The starting design is an 81-residue helical minibinder that lies against its target, a STAS domain-containing protein from an Anaerolineae bacterium.

Starting binder: MLKIDSEMVEKKNFRAILASQIYLSYLKGDKKLKVKITLKPEQKEVLKKELKHIIKEFKEYGNKDAKIVVKRAKLILKKLN

Target: MPINIERLEPGIFRAECIGQLTIEDILARMREITALAEKSGDANWVLLADLTQSNKIPFDMKTLTNSANAAKSAAGYIFVNAPYVGQVIGNMLDKLSAKKFSFADSMEDGLAQAHGILAEFVSTNQ

Computed backbone of the complex, before any changes:
Amino acid sequence: MPINIERLEPGIFRAECIGQLTIEDILARMREITALAEKSGDANWVLLADLTQSNKIPFDMKTLTNSANAAKSAAGYIFVNAPYVGQVIGNMLDKLSAKKFSFADSMEDGLAQAHGILAEFVSTNQ
Amino acid sequence: MLKIDSEMVEKKNFRAILASQIYLSYLKGDKKLKVKITLKPEQKEVLKKELKHIIKEFKEYGNKDAKIVVKRAKLILKKLN
């Protein structure tokens, strides 16, 4: 599987992204996370997109923006070890979507950021 | 208007920020790309190099979004030469 989903903690998911990613795979995995969050009772969640092993990321800004916004329970997204194009996409999504997109240089840093994002999202959306 | 100054050029992720701003300015209605460059000569050389990298990278995609980035990066590069 080019994108493997794992629930790390209540409200925190990891997507291990391997090789050349496609829009179809990204959309399918967003549906999988949404379903897992519902099943697990996670009212809000953060996704850690682990791009360490990614090779190519599709540059389709309309589709990616719509997908990010469609995940209503998502509090935010963190791109871990993003390659250059992933940084461009993440920067654009942070400005174009209703969701927070940020970057981390390690899963440890990403996890710490995820905890902060969840806390801020709950505080802002009360 | 896209403003390119020393603070922007000195950021670790300058190339990604630059490419993002080139695209975002288009979506925000600056279709003709108004650019203000306030840089020292050596920083202008850094900007030229980063624009060439952006053009090379985004040419590979060839889709509508990438073509906007490439076209606008070329316009800025032309203004510097």

The binder's second helix runs along a target helix bearing Tyr84, Gln87, Val88, Met92 and Leu96. Its third and fourth helices gather around Phe59 in a target loop, whose backbone makes hydrogen bonds with binder Tyr61, Asn63 and Asp65. All structures and binding effects described here are computed, not measured.

## Trial 1: R15K

Binder Arg15, in the second helix, rests against target Tyr84. Does R15K help, hurt or make no difference?

It is predicted to help, and this variant becomes the running best. Lys15 keeps the contact and adds a hydrogen bond from its backbone to Tyr84, while binder Ser20 reaches target Met92. The slimmer side chain may let the helix settle more comfortably.

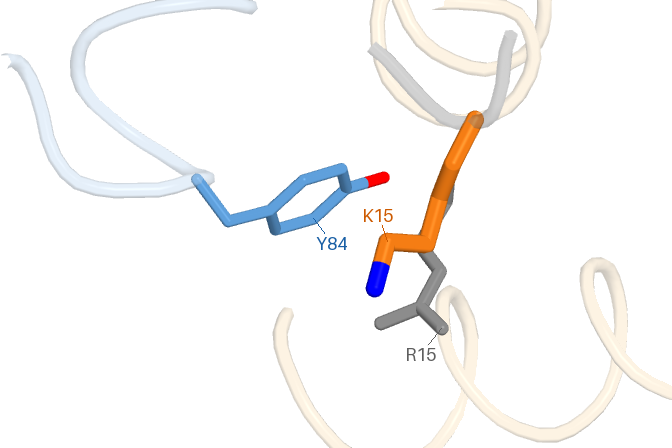
R15K beside target Tyr84, with the old side chain gray, the new one orange and target residues blue. Each close-up shows one of several predicted models, with close polar atoms joined by dashes; the text counts only contacts that most of the models share.

## Trial 2: I54Y

Binder Ile54, in the third helix, only grazes target Tyr84. Is I54Y harmful or helpful to the complex?

Harmful, by prediction, so Ile54 stays. The new tyrosine does lie against Tyr84, but both contacts gained in the first trial disappear. A large ring here probably crowds its neighbors.

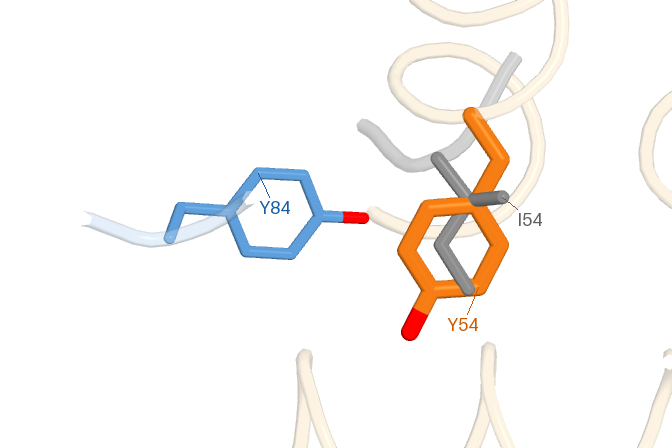
I54Y next to target Tyr84.

## Trial 3: K15L+E57K

Binder Lys15 and third-helix Glu57 both touch target Tyr84. Is the K15L+E57K variant a stronger or weaker binder than the running best?

Neither: it is modelled about on par and is not kept. Leu15 touches Tyr84 without the backbone hydrogen bond, and Lys57 meets target Tyr84 and Val85. Packing may matter more than charge here, though the two effects could also cancel.

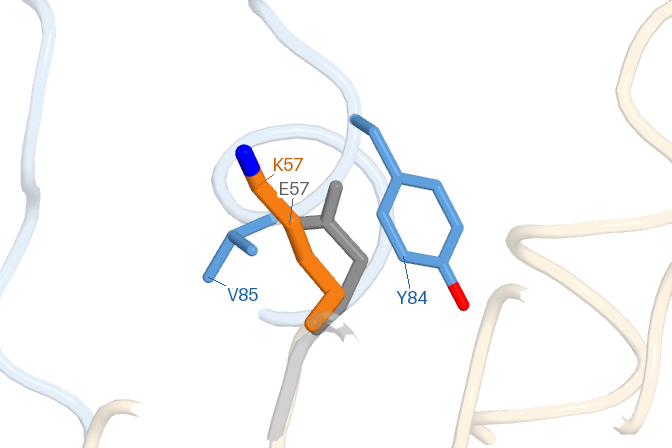
E57K with target Tyr84 and Val85.

## Trial 4: H53F+I54V

In the binder's third helix, His53 leans on target Tyr84 and Ile54 brushes it. Is the binder worse after H53F+I54V?

No, it is predicted to bind better, and both substitutions carry forward. The contacts are much as before. Phenylalanine may offer the tyrosine ring a more hydrophobic partner, and valine may leave it more room, but this trial cannot divide the credit.

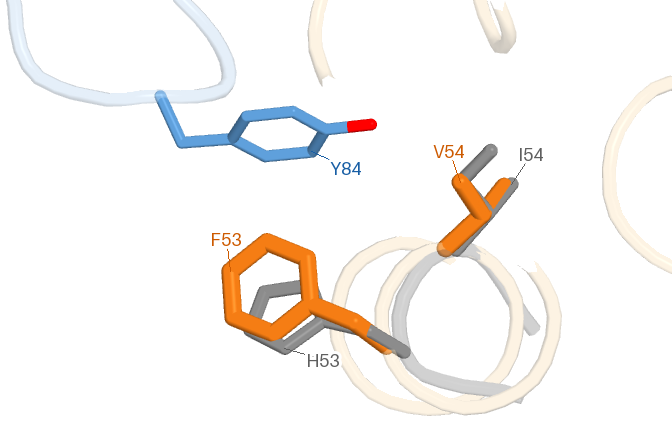
H53F+I54V around target Tyr84.

## Trial 5: S20W+Y61F

Binder Ser20, in the second helix, touches target Met92 and hydrogen-bonds to the backbone of Val88. Binder Tyr61, in the third, covers target Lys56 through Phe59 and Val85, and bonds to the backbone of Ile57. How would you rate S20W+Y61F: a help, a hindrance or neutral?

It hurts predicted binding and is dropped. Trp20 spreads over target Val88, Asn91, Met92 and Lys95, while binder Leu24 loses target Lys95 and Leu96. Phe61 retains only target Lys56 and Val85. Both hydroxyls and their hydrogen bonds are gone, so either substitution could be responsible.

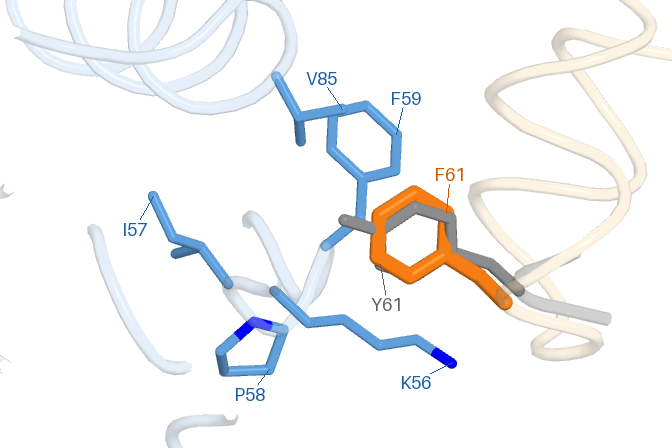
Y61F with target Lys56, Ile57, Pro58, Phe59 and Val85.

## Trial 6: A19N

Binder Ala19, in the second helix, sits against target Val88. Does A19N harm or help the complex?

It is predicted to do great harm, and Ala19 stays. Asn19 keeps that contact and hydrogen-bonds to target Tyr84, but binder Phe58 loses touch with Val88. The new bond probably cannot repay the cost of fitting a larger, polar amide into a snug hydrophobic spot.

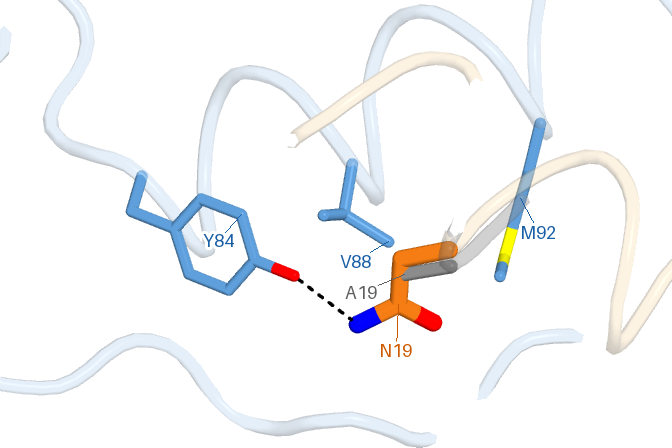
A19N among target Tyr84, Val88 and Met92.

## Trial 7: A19S+F53I

Binder Ala19 meets target Val88, and binder Phe53 meets target Tyr84. Does A19S+F53I make a stronger or weaker binder?

Neither, as computed binding is about level, and the running best stands. Ser19 touches both target residues and hydrogen-bonds to Tyr84, while Ile53 makes no lasting contact and binder Lys15 and Ser20 lose their hydrogen bonds. Serine seems small enough to fit, although gains and losses may be offsetting each other.

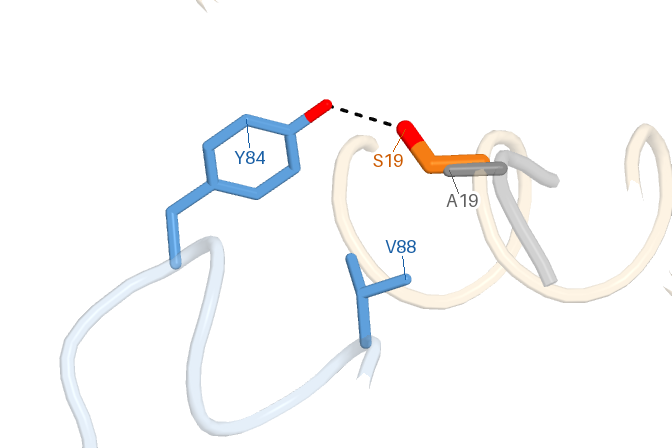
A19S with target Tyr84 and Val88.

## Trial 8: L33V+V54I

Binder Leu33 lies in a loop with no persistent target contact, and Val54 skims target Tyr84. Is the binder worse after L33V+V54I?

No, it is expected to bind about the same, and the pair is not adopted. Neither new residue engages the target any further. Restoring isoleucine appears to cost little, which hints that Phe53 mattered more in the fourth trial.

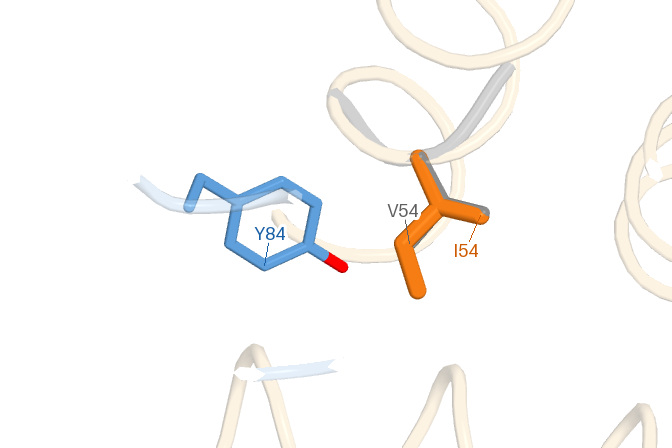
V54I near target Tyr84.

## Trial 9: D65E+A66E

In the binder's fourth helix, Asp65 touches target Phe59 and bonds to the backbone of target Met61, close to the like charge of Asp60. Binder Ala66 just reaches Phe59. Does D65E+A66E help, hurt or change nothing?

It hurts in the prediction and is set aside. Glu65 keeps the hydrogen bond and both glutamates contact Phe59, but binder Tyr61 loses target Phe59, Val85 and its bond to Ile57. Extra bulk and negative charge near target Asp60 may disturb the fit along the loop.

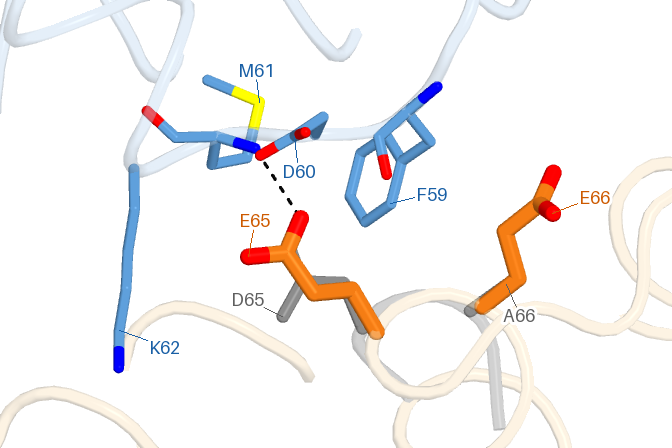
D65E+A66E beside target Phe59, Asp60, Met61 and Lys62.

## Trial 10: A66V

Binder Ala66, at the edge of target Phe59, now changes alone. Is A66V harmful or helpful?

Harmful, as modelled, so alanine remains. Val66 makes fuller contact with Phe59 and nothing else is lost, so the contacts do not explain the result. Valine's branched side chain may suit the helix less well.

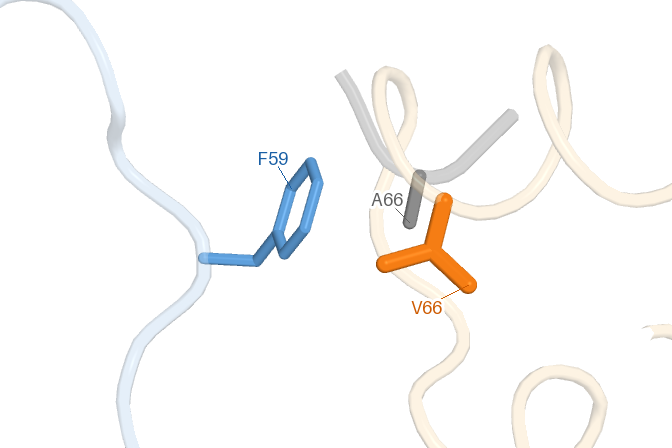
A66V next to target Phe59.

## Trial 11: L27S+V69I

Binder Leu27, in the second helix, touches target Leu96, and binder Val69, in the fourth, touches target Phe59. Is the L27S+V69I variant stronger or weaker than the running best?

Stronger, by prediction, and both substitutions are kept. Ser27 hardly reaches Leu96, while Ile69 stays on Phe59. Binder Ala66 now rests on Phe59 too, and binder Asp65 on target Met61, though binder Ala16 and Ser20 lose their links to target Val88. Closer packing around the loop may outweigh these losses, but neither substitution is tested alone.

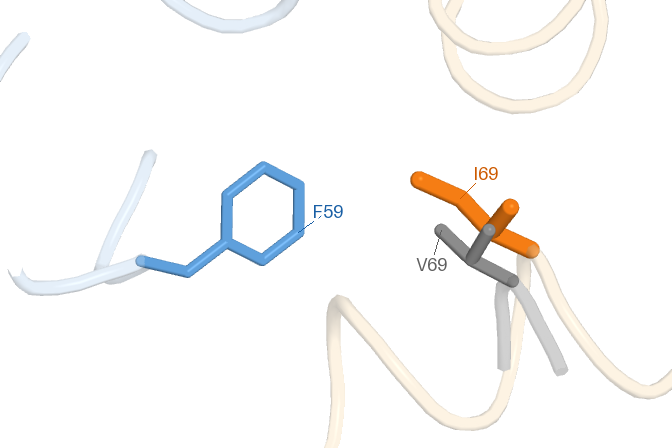
V69I with target Phe59.

## Trial 12: A16N

Binder Ala16, in the second helix, lies against target Tyr84 and Gln87. Is the binder worse after A16N?

Yes, it is predicted to bind far worse, and Ala16 stays. Asn16 hydrogen-bonds to Gln87 but gives up Tyr84. As at binder position 19, the helices probably approach too closely to accommodate an amide.

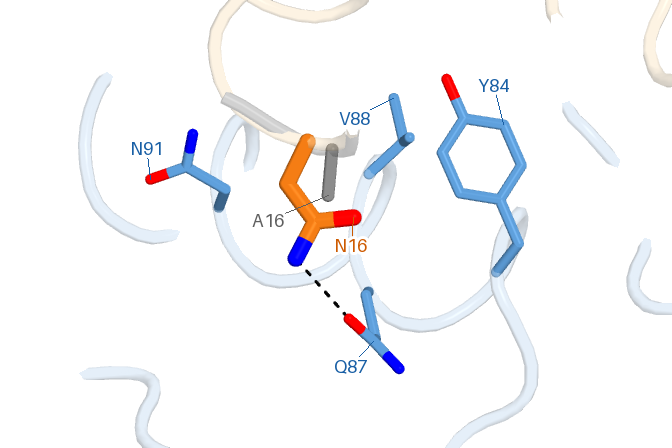
A16N among target Tyr84, Gln87, Val88 and Asn91.

## Trial 13: N13S

Binder Asn13, in a loop, makes only glancing contact with target Gln87. Would you rate N13S as helpful, hurtful or neutral?

It is computed to be neutral and is not carried forward. Ser13 has no regular contact with the target, which suggests that this peripheral position contributes little.

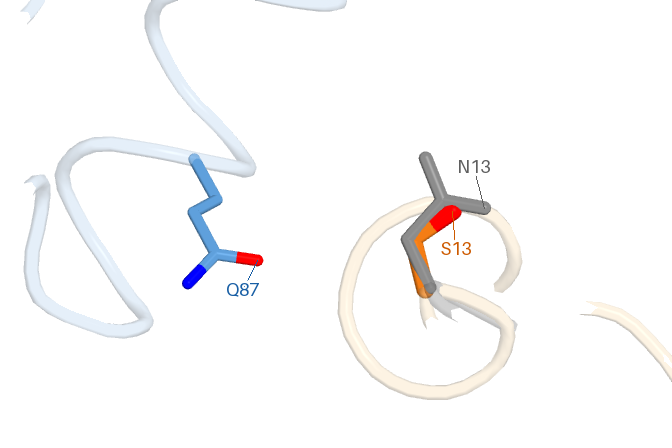
N13S near target Gln87.

## Trial 14: F53W

Binder Phe53 lies against target Tyr84. Is F53W harmful or helpful to the complex?

The predicted effect is harmful, so Phe53 remains. Trp53 still touches Tyr84, and the contacts offer no clear cause. The larger ring system may simply fit less well.

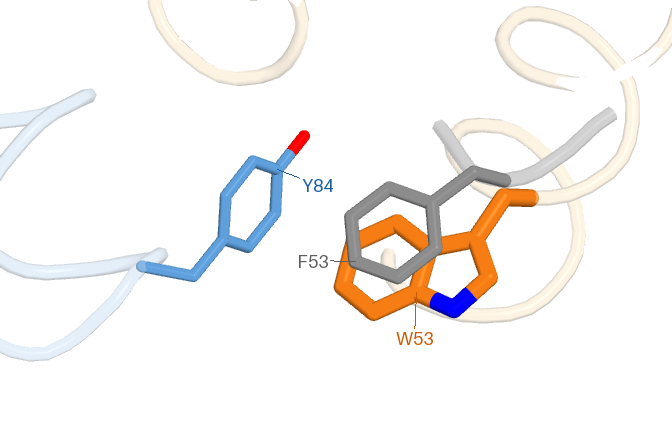
F53W beside target Tyr84.

## Trial 15: A16M+S20M

Binder Ala16 touches target Tyr84 and Gln87, and Ser20, a helical turn away, touches target Met92. Does A16M+S20M strengthen or weaken binding?

It weakens modelled binding and is dropped. Met16 reaches target Gln87, Val88 and Asn91 but leaves Tyr84, and Met20 reaches target Asn91, Met92 and Lys95. Across the interface, binder Ala66 loses target Phe59. The long side chains may prop the helices apart even as they touch more residues.

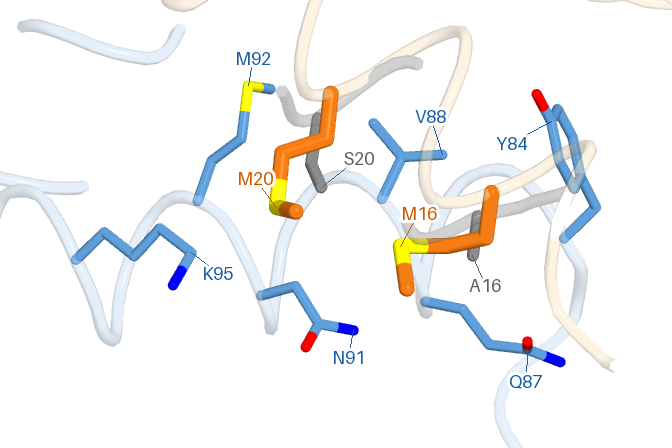
A16M+S20M along target Tyr84, Gln87, Val88, Asn91, Met92 and Lys95.

## Trial 16: F58R

Binder Phe58, in the third helix, bridges target Phe59, Tyr84 and Val88. Does F58R leave the binder worse than the running best?

Yes, predicted binding is far worse, and Phe58 is retained. Arg58 only brushes target Phe59, Tyr84 and Val85. The substitution likely removes central packing while placing a charge in hydrophobic surroundings.

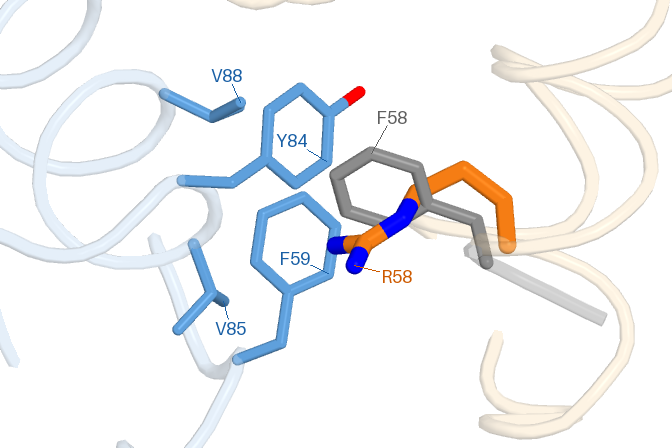
F58R among target Phe59, Tyr84, Val85 and Val88.

## Trial 17: V54A

Binder Val54 is in faint contact with target Tyr84. Does V54A help, hurt or leave things level?

It is predicted to help and joins the running best. Ala54 still only grazes Tyr84, but binder Ser20 gains target Asn91 and binder Tyr61 gains target Pro58. A small, helix-friendly residue may let its neighbors seat better. The backbone hydrogen bond of binder Lys15 disappears, so it seems dispensable.

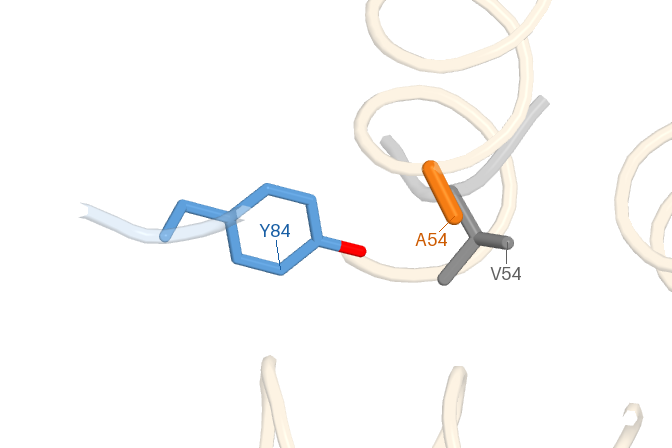
V54A next to target Tyr84.

## Trial 18: Y61M+D65A

Binder Tyr61 covers target Lys56, Pro58, Phe59 and Val85, and binder Asp65 touches target Phe59 and Met61. They hydrogen-bond to the target backbone at Ile57 and Met61, respectively. Is Y61M+D65A harmful or helpful?

Harmful, by prediction, and the pair is not kept. The new methionine holds only target Phe59 and Val85, the alanine only Phe59, and binder Tyr23 loses target Met61. Losing both hydrogen bonds and some packing probably outweighs any relief from repulsion by target Asp60.

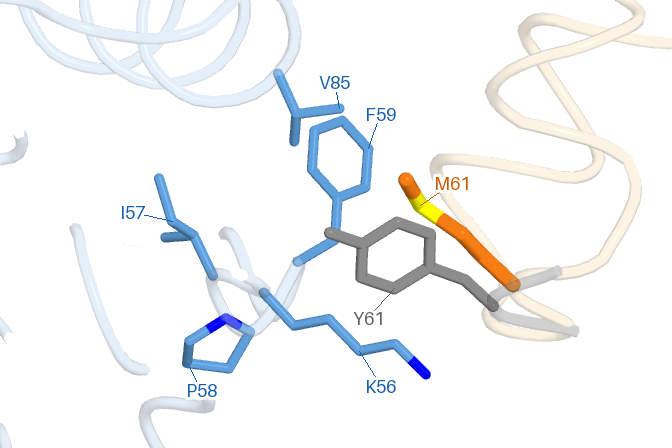
Y61M with target Lys56, Ile57, Pro58, Phe59 and Val85.

## What the target wants

The best design overall comes from trial 17. It differs from the start by R15K+L27S+H53F+I54A+V69I and is predicted to bind far better, with a confidently modelled interface.

Final binder: MLKIDSEMVEKKNFKAILASQIYLSYSKGDKKLKVKITLKPEQKEVLKKELKFAIKEFKEYGNKDAKIIVKRAKLILKKLN

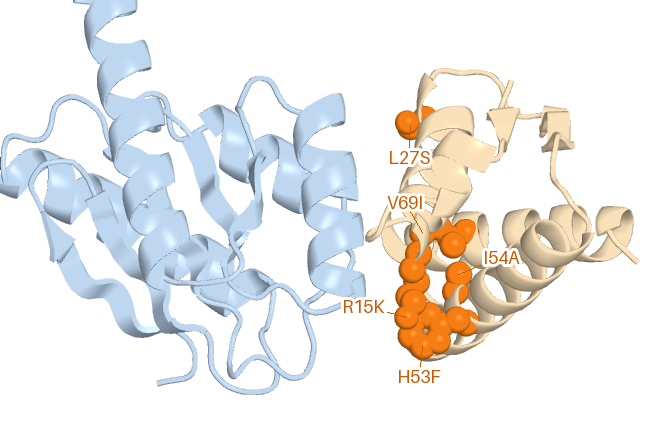
The final complex, with the target pale blue, the binder pale orange and side chains that differ from the start as orange spheres.

The predictions favor hydrophobic packing around two target rings, Phe59 and Tyr84. Binder Phe58 spans them and also touches target Val85 and Val88. Binder Lys15, Phe53 and Glu57 flank Tyr84, with lysine preferred to arginine at position 15 and phenylalanine to tryptophan at 53. Binder Ile69, favored together with Ser27, rests on Phe59. Binder Tyr23 and Leu24 cover the patch around target Met92, though neither is varied here.

Along the target loop, the predictions favor keeping partners for its backbone: binder Tyr61, Asp65 and the untested Asn63. Every variant that replaces Tyr61 or Asp65 fares worse, although each carries two substitutions.

Between these anchors, they favor small side chains: alanine at binder positions 16, 19, 54 and 66, and serine at 20. The things to avoid are a positive charge in place of Phe58, amides at 16 or 19, and added bulk where the surfaces already meet, even when it brings a new contact or hydrogen bond.